# An antibody Fv against an Asgard AsnC family transcriptional regulator

A helical glutamate of the target lay where the two chains of the starting antibody met, its backbone contacted by the heavy chain and two light-chain tyrosines packed against it. The target was an AsnC family transcriptional regulator from the Asgard group.

Target sequence: MSRPTAFVMINAEIGEEEEVLRFLNEDIKVDEAYVVYGVYDLVCKVSSDTMKNLKDMVINQIRQAKGVRSTLTMVIVSK

Starting Fv: VH: QVQLVQSGAEVKKPGASVKVSCKASGYNFILYQMHWVRQAPGQGLEWMGRIILHIGDTKYAPRLQDRVTMTRDTSTSTVYMELSSLRSEDTAVYYCARGQFRDPDYWGQGTTVTVSS VL: DVVMTQSPLSLPVTLGQPASISCKSSQSLPKKYKYYYLNWFQQRPGQSPRRLIYEASNRDSGVPDRFSGSGSGTDFTLKISRVEAEDVGVYYCMQNLYDPPTFGQGTRLEIK

Structure prediction before any mutation:
Amino acid sequence: MSRPTAFVMINAEIGEEEEVLRFLNEDIKVDEAYVVYGVYDLVCKVSSDTMKNLKDMVINQIRQAKGVRSTLTMVIVSK
Amino acid sequence: QVQLVQSGAEVKKPGASVKVSCKASGYNFILYQMHWVRQAPGQGLEWMGRIILHIGDTKYAPRLQDRVTMTRDTSTSTVYMELSSLRSEDTAVYYCARGQFRDPDYWGQGTTVTVSS
Amino acid sequence: DVVMTQSPLSLPVTLGQPASISCKSSQSLPKKYKYYYLNWFQQRPGQSPRRLIYEASNRDSGVPDRFSGSGSGTDFTLKISRVEAEDVGVYYCMQNLYDPPTFGQGTRLEIK
């Protein structure tokens, strides 16, 4: 069984992109994270061991993290 | 407030295993890491490993990798460290420590494990 | 493994005088995400370690401003501007840039 996974698109406060990237990689330990150009400032792929941990805990912490203005989350349902 | 409460002292014989618990409270348990660090009598600190709690991902010190296992129970906000094939050199105080940005910040009270023949 | 070497190992200090502890790494510890991954811990007699300094120079919450950290590359320093009786204990540096994280061997601060 694959672990519950989501893509999260992130808009950051100006100048906070590296700090958000550090949080994603070092506190959450996401699968992948990137600073990007476009409508969003960062994108990450994040997995957890349960859907509850992914949805109620991890995604909410990303949304509320210092330097994060807004997020859009796409939970993966099948590949 | 952040609180890490560890299980009580253990006395073990060589070749046995020990499992130390660390119960967390006062913060959102699964959003942090938990480190384990030990201190042999009169000695310095030795990092043993860490577990990332929302995914269960572990990393162990290469010296201990064959003998250490870290697990957690999210329903009780508890982390466990099990060390097998104990030797007298494993006599130490074992600490859990919460991690933020990979760095330990709050430490438990320590658990003394004595390995004697 | 990155070896962290502290000096001195024993540091007797007169109350009210400054103290300085050196921590040298066996390889360079460059910044990552604009931060040094170098911490300082205090362990008072009979107690668990307490973080004093993170990111080489930032005091943790509740740490008196007489403690300061500095350094870069391979050389890092913890300073206490005026030693007080409560400062007695063992001080450890720790690097967490390269795996595994490693501690210095400790510096025992004593009041003479």

Nothing was measured: all structures and effects on binding were a prediction model's presumably sensible guesses. Binder residues carry the prefix H: (heavy) or L: (light), target residues carry none, and numbering is sequential along each chain. Each round was compared with the template, the best design up to that point.

Initially, CDR-L1 lay along the helix bearing E18, E19, R22 and the shared glutamate, E26. CDR-H2 met I28, K29, S48 and D49, CDR-H1 reached N53, M57 and Q61, and CDR-H3 rested on F23.

## The heavy-chain loops around F23, D27 and D31

Round 1 combined H:Q33→N with H:I55→R, and the modelled interaction got weaker. The shorter asparagine lost glutamine's hydrogen bond to the E26 backbone and only grazed D27. Arginine exchanged packing on S48 for a salt bridge with D31, packing on K29 and a hydrogen bond to its backbone. L:Y33 also left R22. The losses may have outweighed the gains, but neither mutation was isolated.

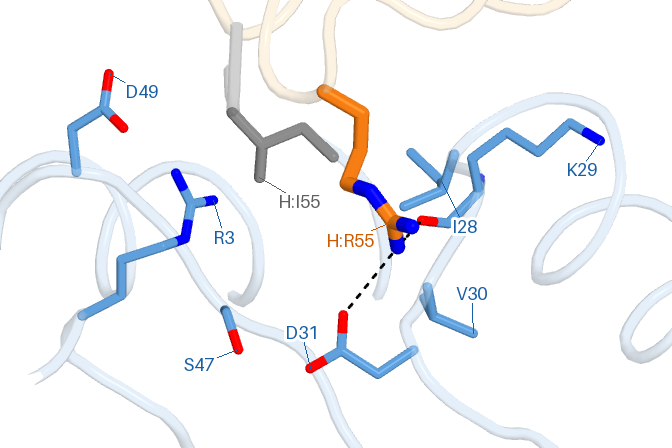
H:I55→R near K29 and D31, with the old side chain gray, the new one orange and target residues blue. Throughout, dashed lines are the polar contacts of just the one model drawn; the text follows the consensus of the predictions, so the two can differ.

In round 2, H:F101→D was computed to be unfavorable. Phenylalanine had lain against F23, whereas the aspartate variant could not be placed reliably. A carboxylate was plausibly unwelcome so near the acidic E26 and D27.

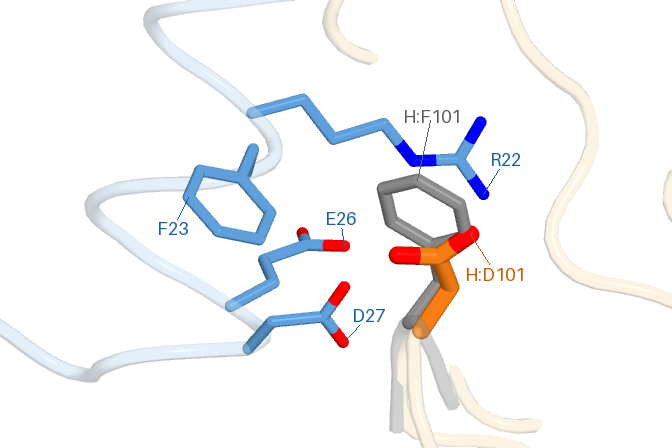
H:F101→D laid onto the earlier pose, beside F23, E26 and D27.

Round 3 introduced H:I55→K and H:F101→S, giving a design that was more likely to bind, by the model, and became the template. Lysine left S48 to form a salt bridge with D31 and a hydrogen bond to the K29 backbone. Its own backbone bonded to R3, despite their like charges. Serine gave up F23, packed against E26 and hydrogen-bonded to D27. Salt bridges also appeared from H:D57 to R3 and from L:K32 to E26. Polar partners seemed to suit this charged surface, although the gain belonged to the pair.

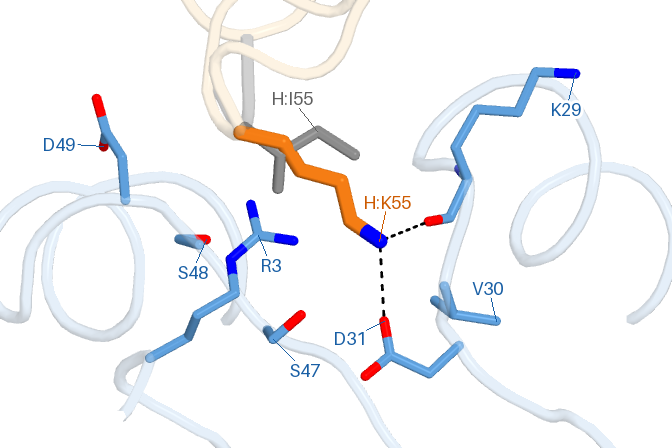
H:I55→K among R3, K29, D31 and S48.

With H:S101→E in round 4, the modelled interaction became much weaker. Serine's bond to D27 gave way to contacts with F23 and K66, the binder shifted, and H:H54 lost its hydrogen bonds to S48 and D49. As with aspartate, repulsion from E26 and D27 was a likely cause.

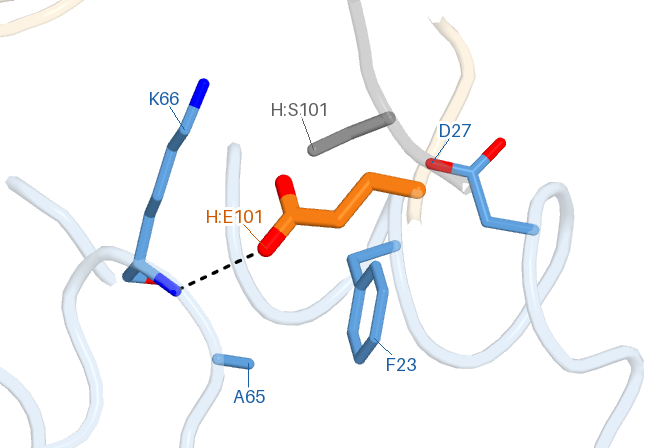
H:S101→E near F23, D27 and K66, with the old binder laid onto the new pose.

Round 5, pairing H:Q33→H with H:S101→T, was superior by the score, and both mutations were carried forward. Histidine stayed against K29 but bonded to the backbone of D27 instead of E26. Threonine hydrogen-bonded to D27 through both side chain and backbone, and added packing and a hydrogen bond with R22. A fuller engagement of D27, to which both contributed, may explain the gain.

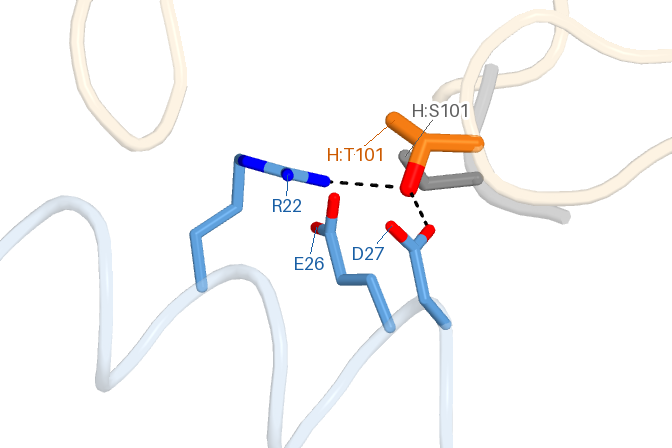
H:S101→T beside R22, E26 and D27.

## The K29 loop and the neighboring helices

Round 6 tested H:H33→D, which left the design less likely to bind, by the model. Aspartate kept the packing on K29 and formed a salt bridge with it, but lost the bond to the D27 backbone. A carboxylate cannot donate a hydrogen bond to a backbone carbonyl, and that ability apparently mattered more than charge pairing.

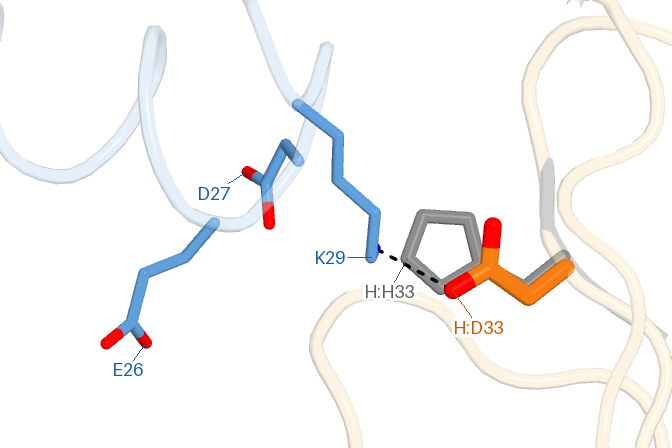
H:H33→D with E26, D27 and K29.

H:H33→Y and L:Y35→H, made together in round 7, were computed to be strongly unfavorable. H:Y33 retained only the packing on K29. L:H35 scarcely reached E19 and R22, where tyrosine had provided a hydrogen bond and packing, respectively. The L:K32 salt bridge and the H:T101 backbone bond also disappeared, so the large drop may have reflected damage on both chains.

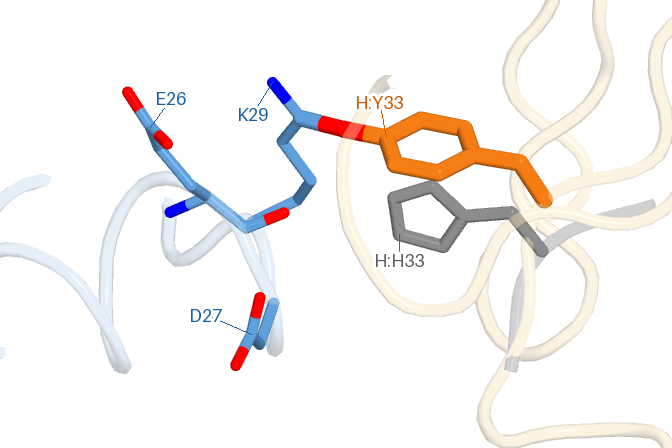
H:H33→Y next to E26, D27 and K29.

In round 8, H:H33→E with H:K55→N proved inferior by the score. Glutamate, like aspartate, paired with K29 at the expense of the D27 backbone bond. Asparagine settled on S48, giving up lysine's contacts with R3, K29 and D31, and L:K32 parted from E26. New backbone hydrogen bonds from H:H54 evidently did not compensate.

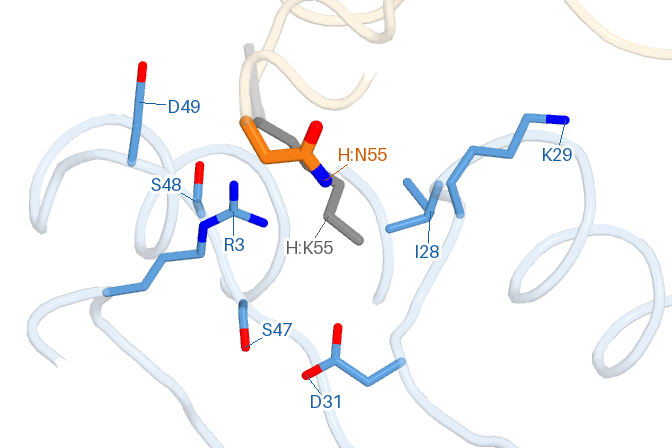
H:K55→N near R3, K29, D31 and S48.

Round 9 made H:L31→V and L:Y33→V, and the modelled interaction weakened sharply. H:V31 traded leucine's packing on M57 and Q61 for contact with D56 and a backbone bond to Q61. L:Y33 had spanned L21, R22 and E26 and hydrogen-bonded to N25, whereas valine lay against E16 and E19 in a shifted pose. The smaller side chains were probably unable to hold the original arrangement, though their shares could not be separated.

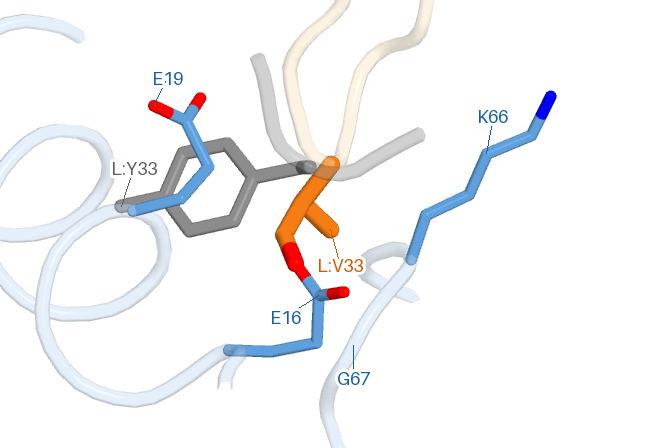
L:Y33→V near E16 and E19, with the old binder laid onto the new pose.

H:N28→L, in round 10, was computed to be unfavorable. Neither side chain touched the target consistently. H:T101 lost its backbone bond to D27, but the local contacts did not explain the result.

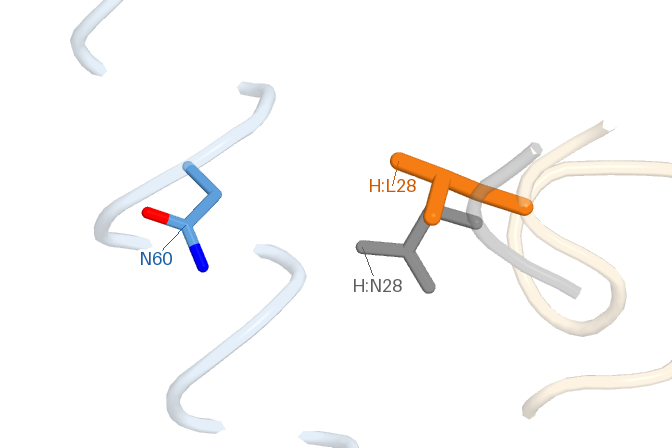
H:N28→L shown with N60.

## CDR-H2 and its neighbors facing R3, K29 and D31

The round 11 variant, carrying H:R50→K and H:D57→Y, was far less likely to bind, by the model. Arginine had sat near the similarly charged K29, which its replacement hardly touched. Tyrosine removed the salt bridge with R3 and found no stable partner. That bridge was the clearest loss, but its part in so large a drop remained uncertain.

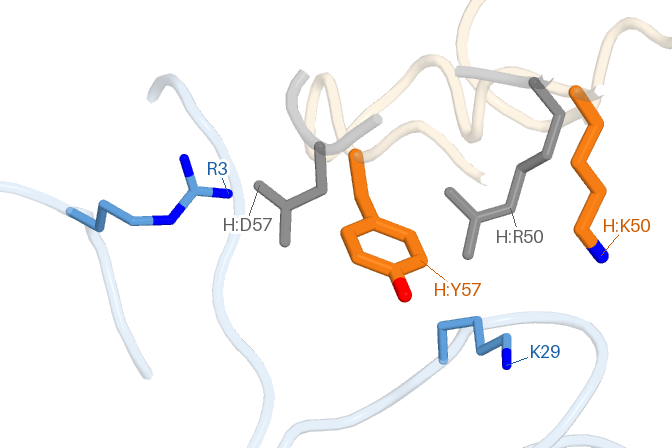
H:R50→K and H:D57→Y with R3 and K29.

Round 12 applied H:K55→R alone, and the modelled interaction grew weaker. Arginine preserved the D31 salt bridge and the hydrogen bonds to R3 and K29, and added one to the S47 backbone, but no longer packed on R3. These small differences offered no clear explanation. The bulkier cation may simply have fitted less well beside R3.

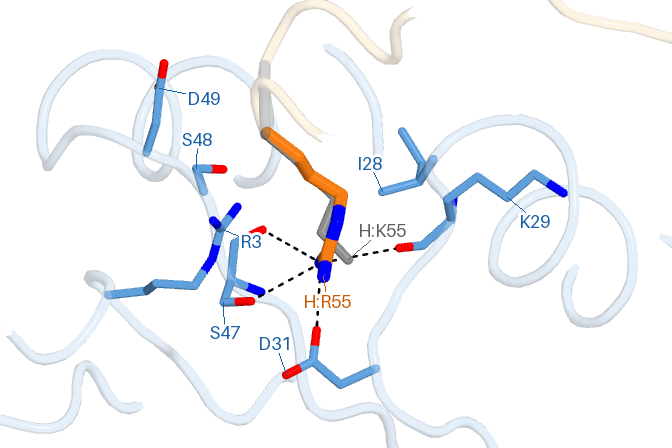
H:K55→R among R3, K29, D31 and S47.

Combining H:H33→N and H:I52→L in round 13 gave a far inferior design by the score. Asparagine only brushed D27 and K29, losing histidine's hydrogen bond and packing, while leucine lay on K29 as isoleucine had. The visible loss was at H:33, echoing round 1, although a cost from leucine's different branching could not be excluded.

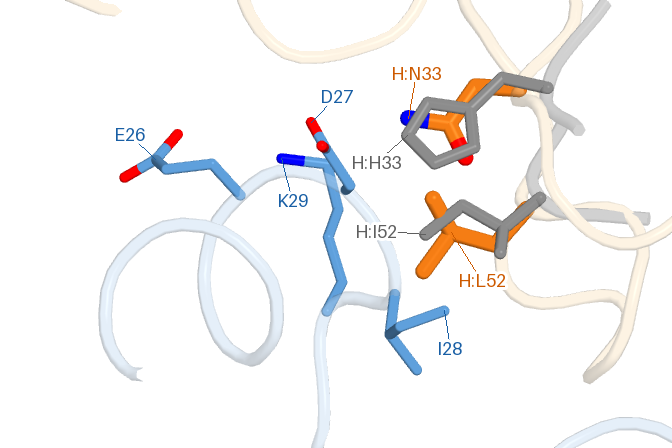
H:H33→N and H:I52→L around D27 and K29.

Round 14 brought H:K55→I and H:T101→P, which together made binding less likely, by the model. Isoleucine returned to S48 without the D31 salt bridge, and H:D57 lost its bridge to R3. Proline, which has neither a hydroxyl nor a backbone NH, gave up threonine's hydrogen bonds to R22 and D27. Either set of polar losses could have been responsible.

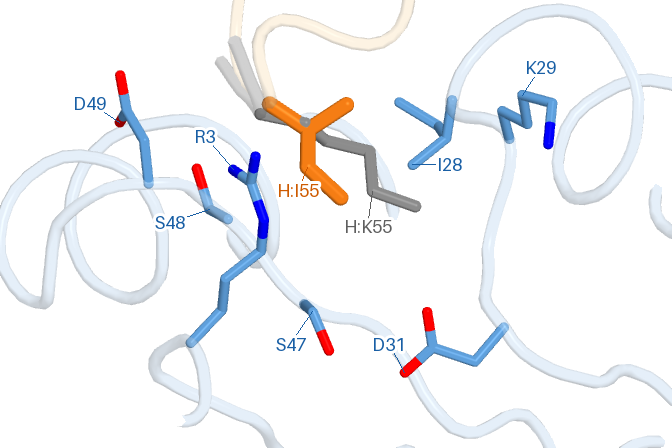
H:K55→I beside R3, D31 and S48.

## The E26 helix and the K29 side chain

In round 15, L:K32→T was computed to be highly unfavorable. The salt bridge with E26 vanished, and threonine touched E19 as the binder moved. Across the interface, H:D57 lost R3 and H:T101 lost its backbone bond to D27. This single mutation suggested that the long, positive side chain helped set the pose of the whole Fv.

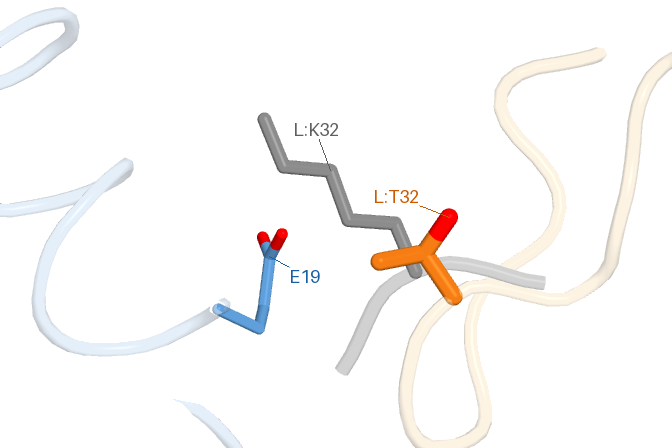
L:K32→T near E19, with the old binder laid onto the new pose.

H:I52→E followed in round 16 and greatly weakened the modelled interaction. Glutamate still packed on K29 but formed no salt bridge with it, while L:E55 regained one with R22. The contacts did not account for the drop. One possibility was the cost of partly burying a charge where isoleucine had offered a nonpolar surface.

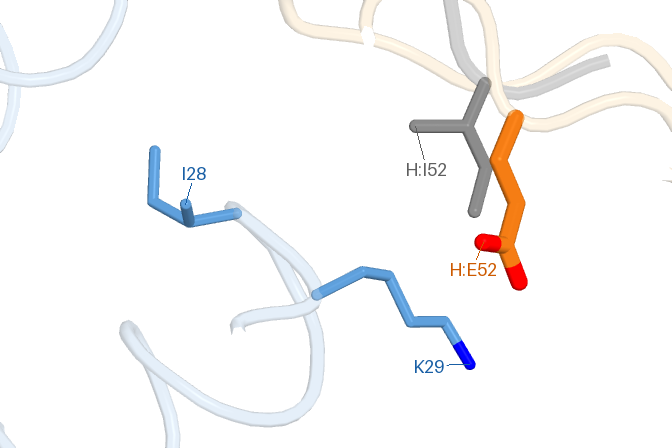
H:I52→E against I28 and K29.

## The surface around M57

Round 17 tested H:L31→R; the modelled interaction got stronger, and the variant became the template. Leucine had packed on M57 and Q61. Arginine left M57, lay against F23 and Q61, hydrogen-bonded to Q61 and formed a salt bridge with D27. Nearby, H:N28 and H:I30 gained contacts with D56. Its long stem presumably preserved nonpolar packing while delivering a positive charge to the acidic patch.

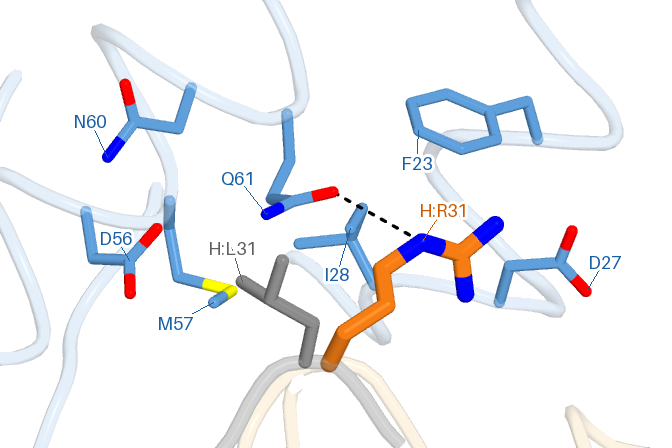
H:L31→R among F23, D27, M57 and Q61.

In round 18, H:H54→F with L:Y37→H was markedly inferior by the score. Phenylalanine packed on I28, V46, S48 and M57 and bonded to S48 through its backbone, but histidine's side-chain hydrogen bonds to I28 and S48 and its backbone bond with D49 were gone. L:H37 kept tyrosine's packing on E26 and added a hydrogen bond. H:N28 and H:I30 also lost contacts. The pattern pointed toward the polar network at H:54, without isolating it.

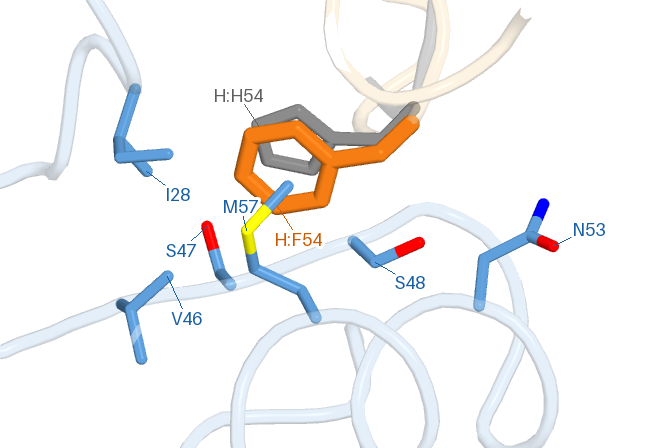
H:H54→F surrounded by I28, V46, S48 and M57.

## The whole interface

The best design came from round 17. It differed from the start by H:L31→R, H:Q33→H, H:I55→K and H:F101→T, was far superior to it by the score, and had a confidently predicted interface.

Final Fv: VH: QVQLVQSGAEVKKPGASVKVSCKASGYNFIRYHMHWVRQAPGQGLEWMGRIILHKGDTKYAPRLQDRVTMTRDTSTSTVYMELSSLRSEDTAVYYCARGQTRDPDYWGQGTTVTVSS VL: DVVMTQSPLSLPVTLGQPASISCKSSQSLPKKYKYYYLNWFQQRPGQSPRRLIYEASNRDSGVPDRFSGSGSGTDFTLKISRVEAEDVGVYYCMQNLYDPPTFGQGTRLEIK

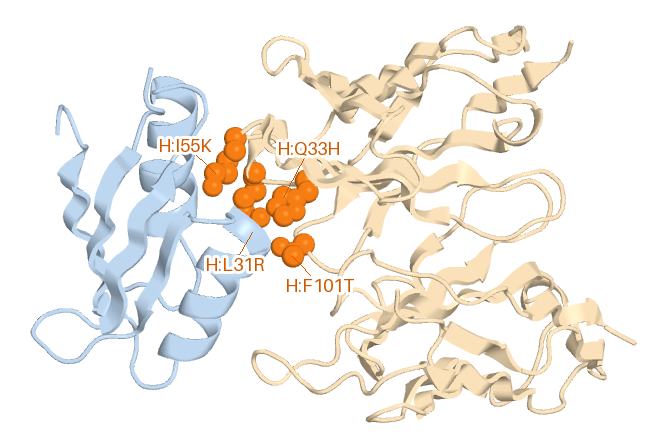
The final complex, with the target pale blue, the binder pale orange and side chains that differ from the start as orange spheres.

The predictions favored positive side chains that reached the target's acids: arginine at H:31 for D27, lysine at L:32 for E26, and lysine rather than arginine at H:55 for D31. They also favored histidine at H:33, bonded to the D27 backbone, and nonpolar isoleucine at H:52 against K29. A small hydroxyl residue appeared to suit H:101, although it was introduced only alongside other mutations, and in the final model threonine packed on E26 without its earlier hydrogen bonds. Paired mutations gave less direct support for keeping H:H54 at S48 and D49, H:D57 opposite R3, and L:Y33 and L:Y35 along the helix.

The model disfavored acidic residues at H:33, H:52 and H:101, even where a salt bridge with K29 resulted. It likewise disfavored variants that shrank those two tyrosines or exchanged the polar contacts of CDR-H2 for hydrophobic bulk.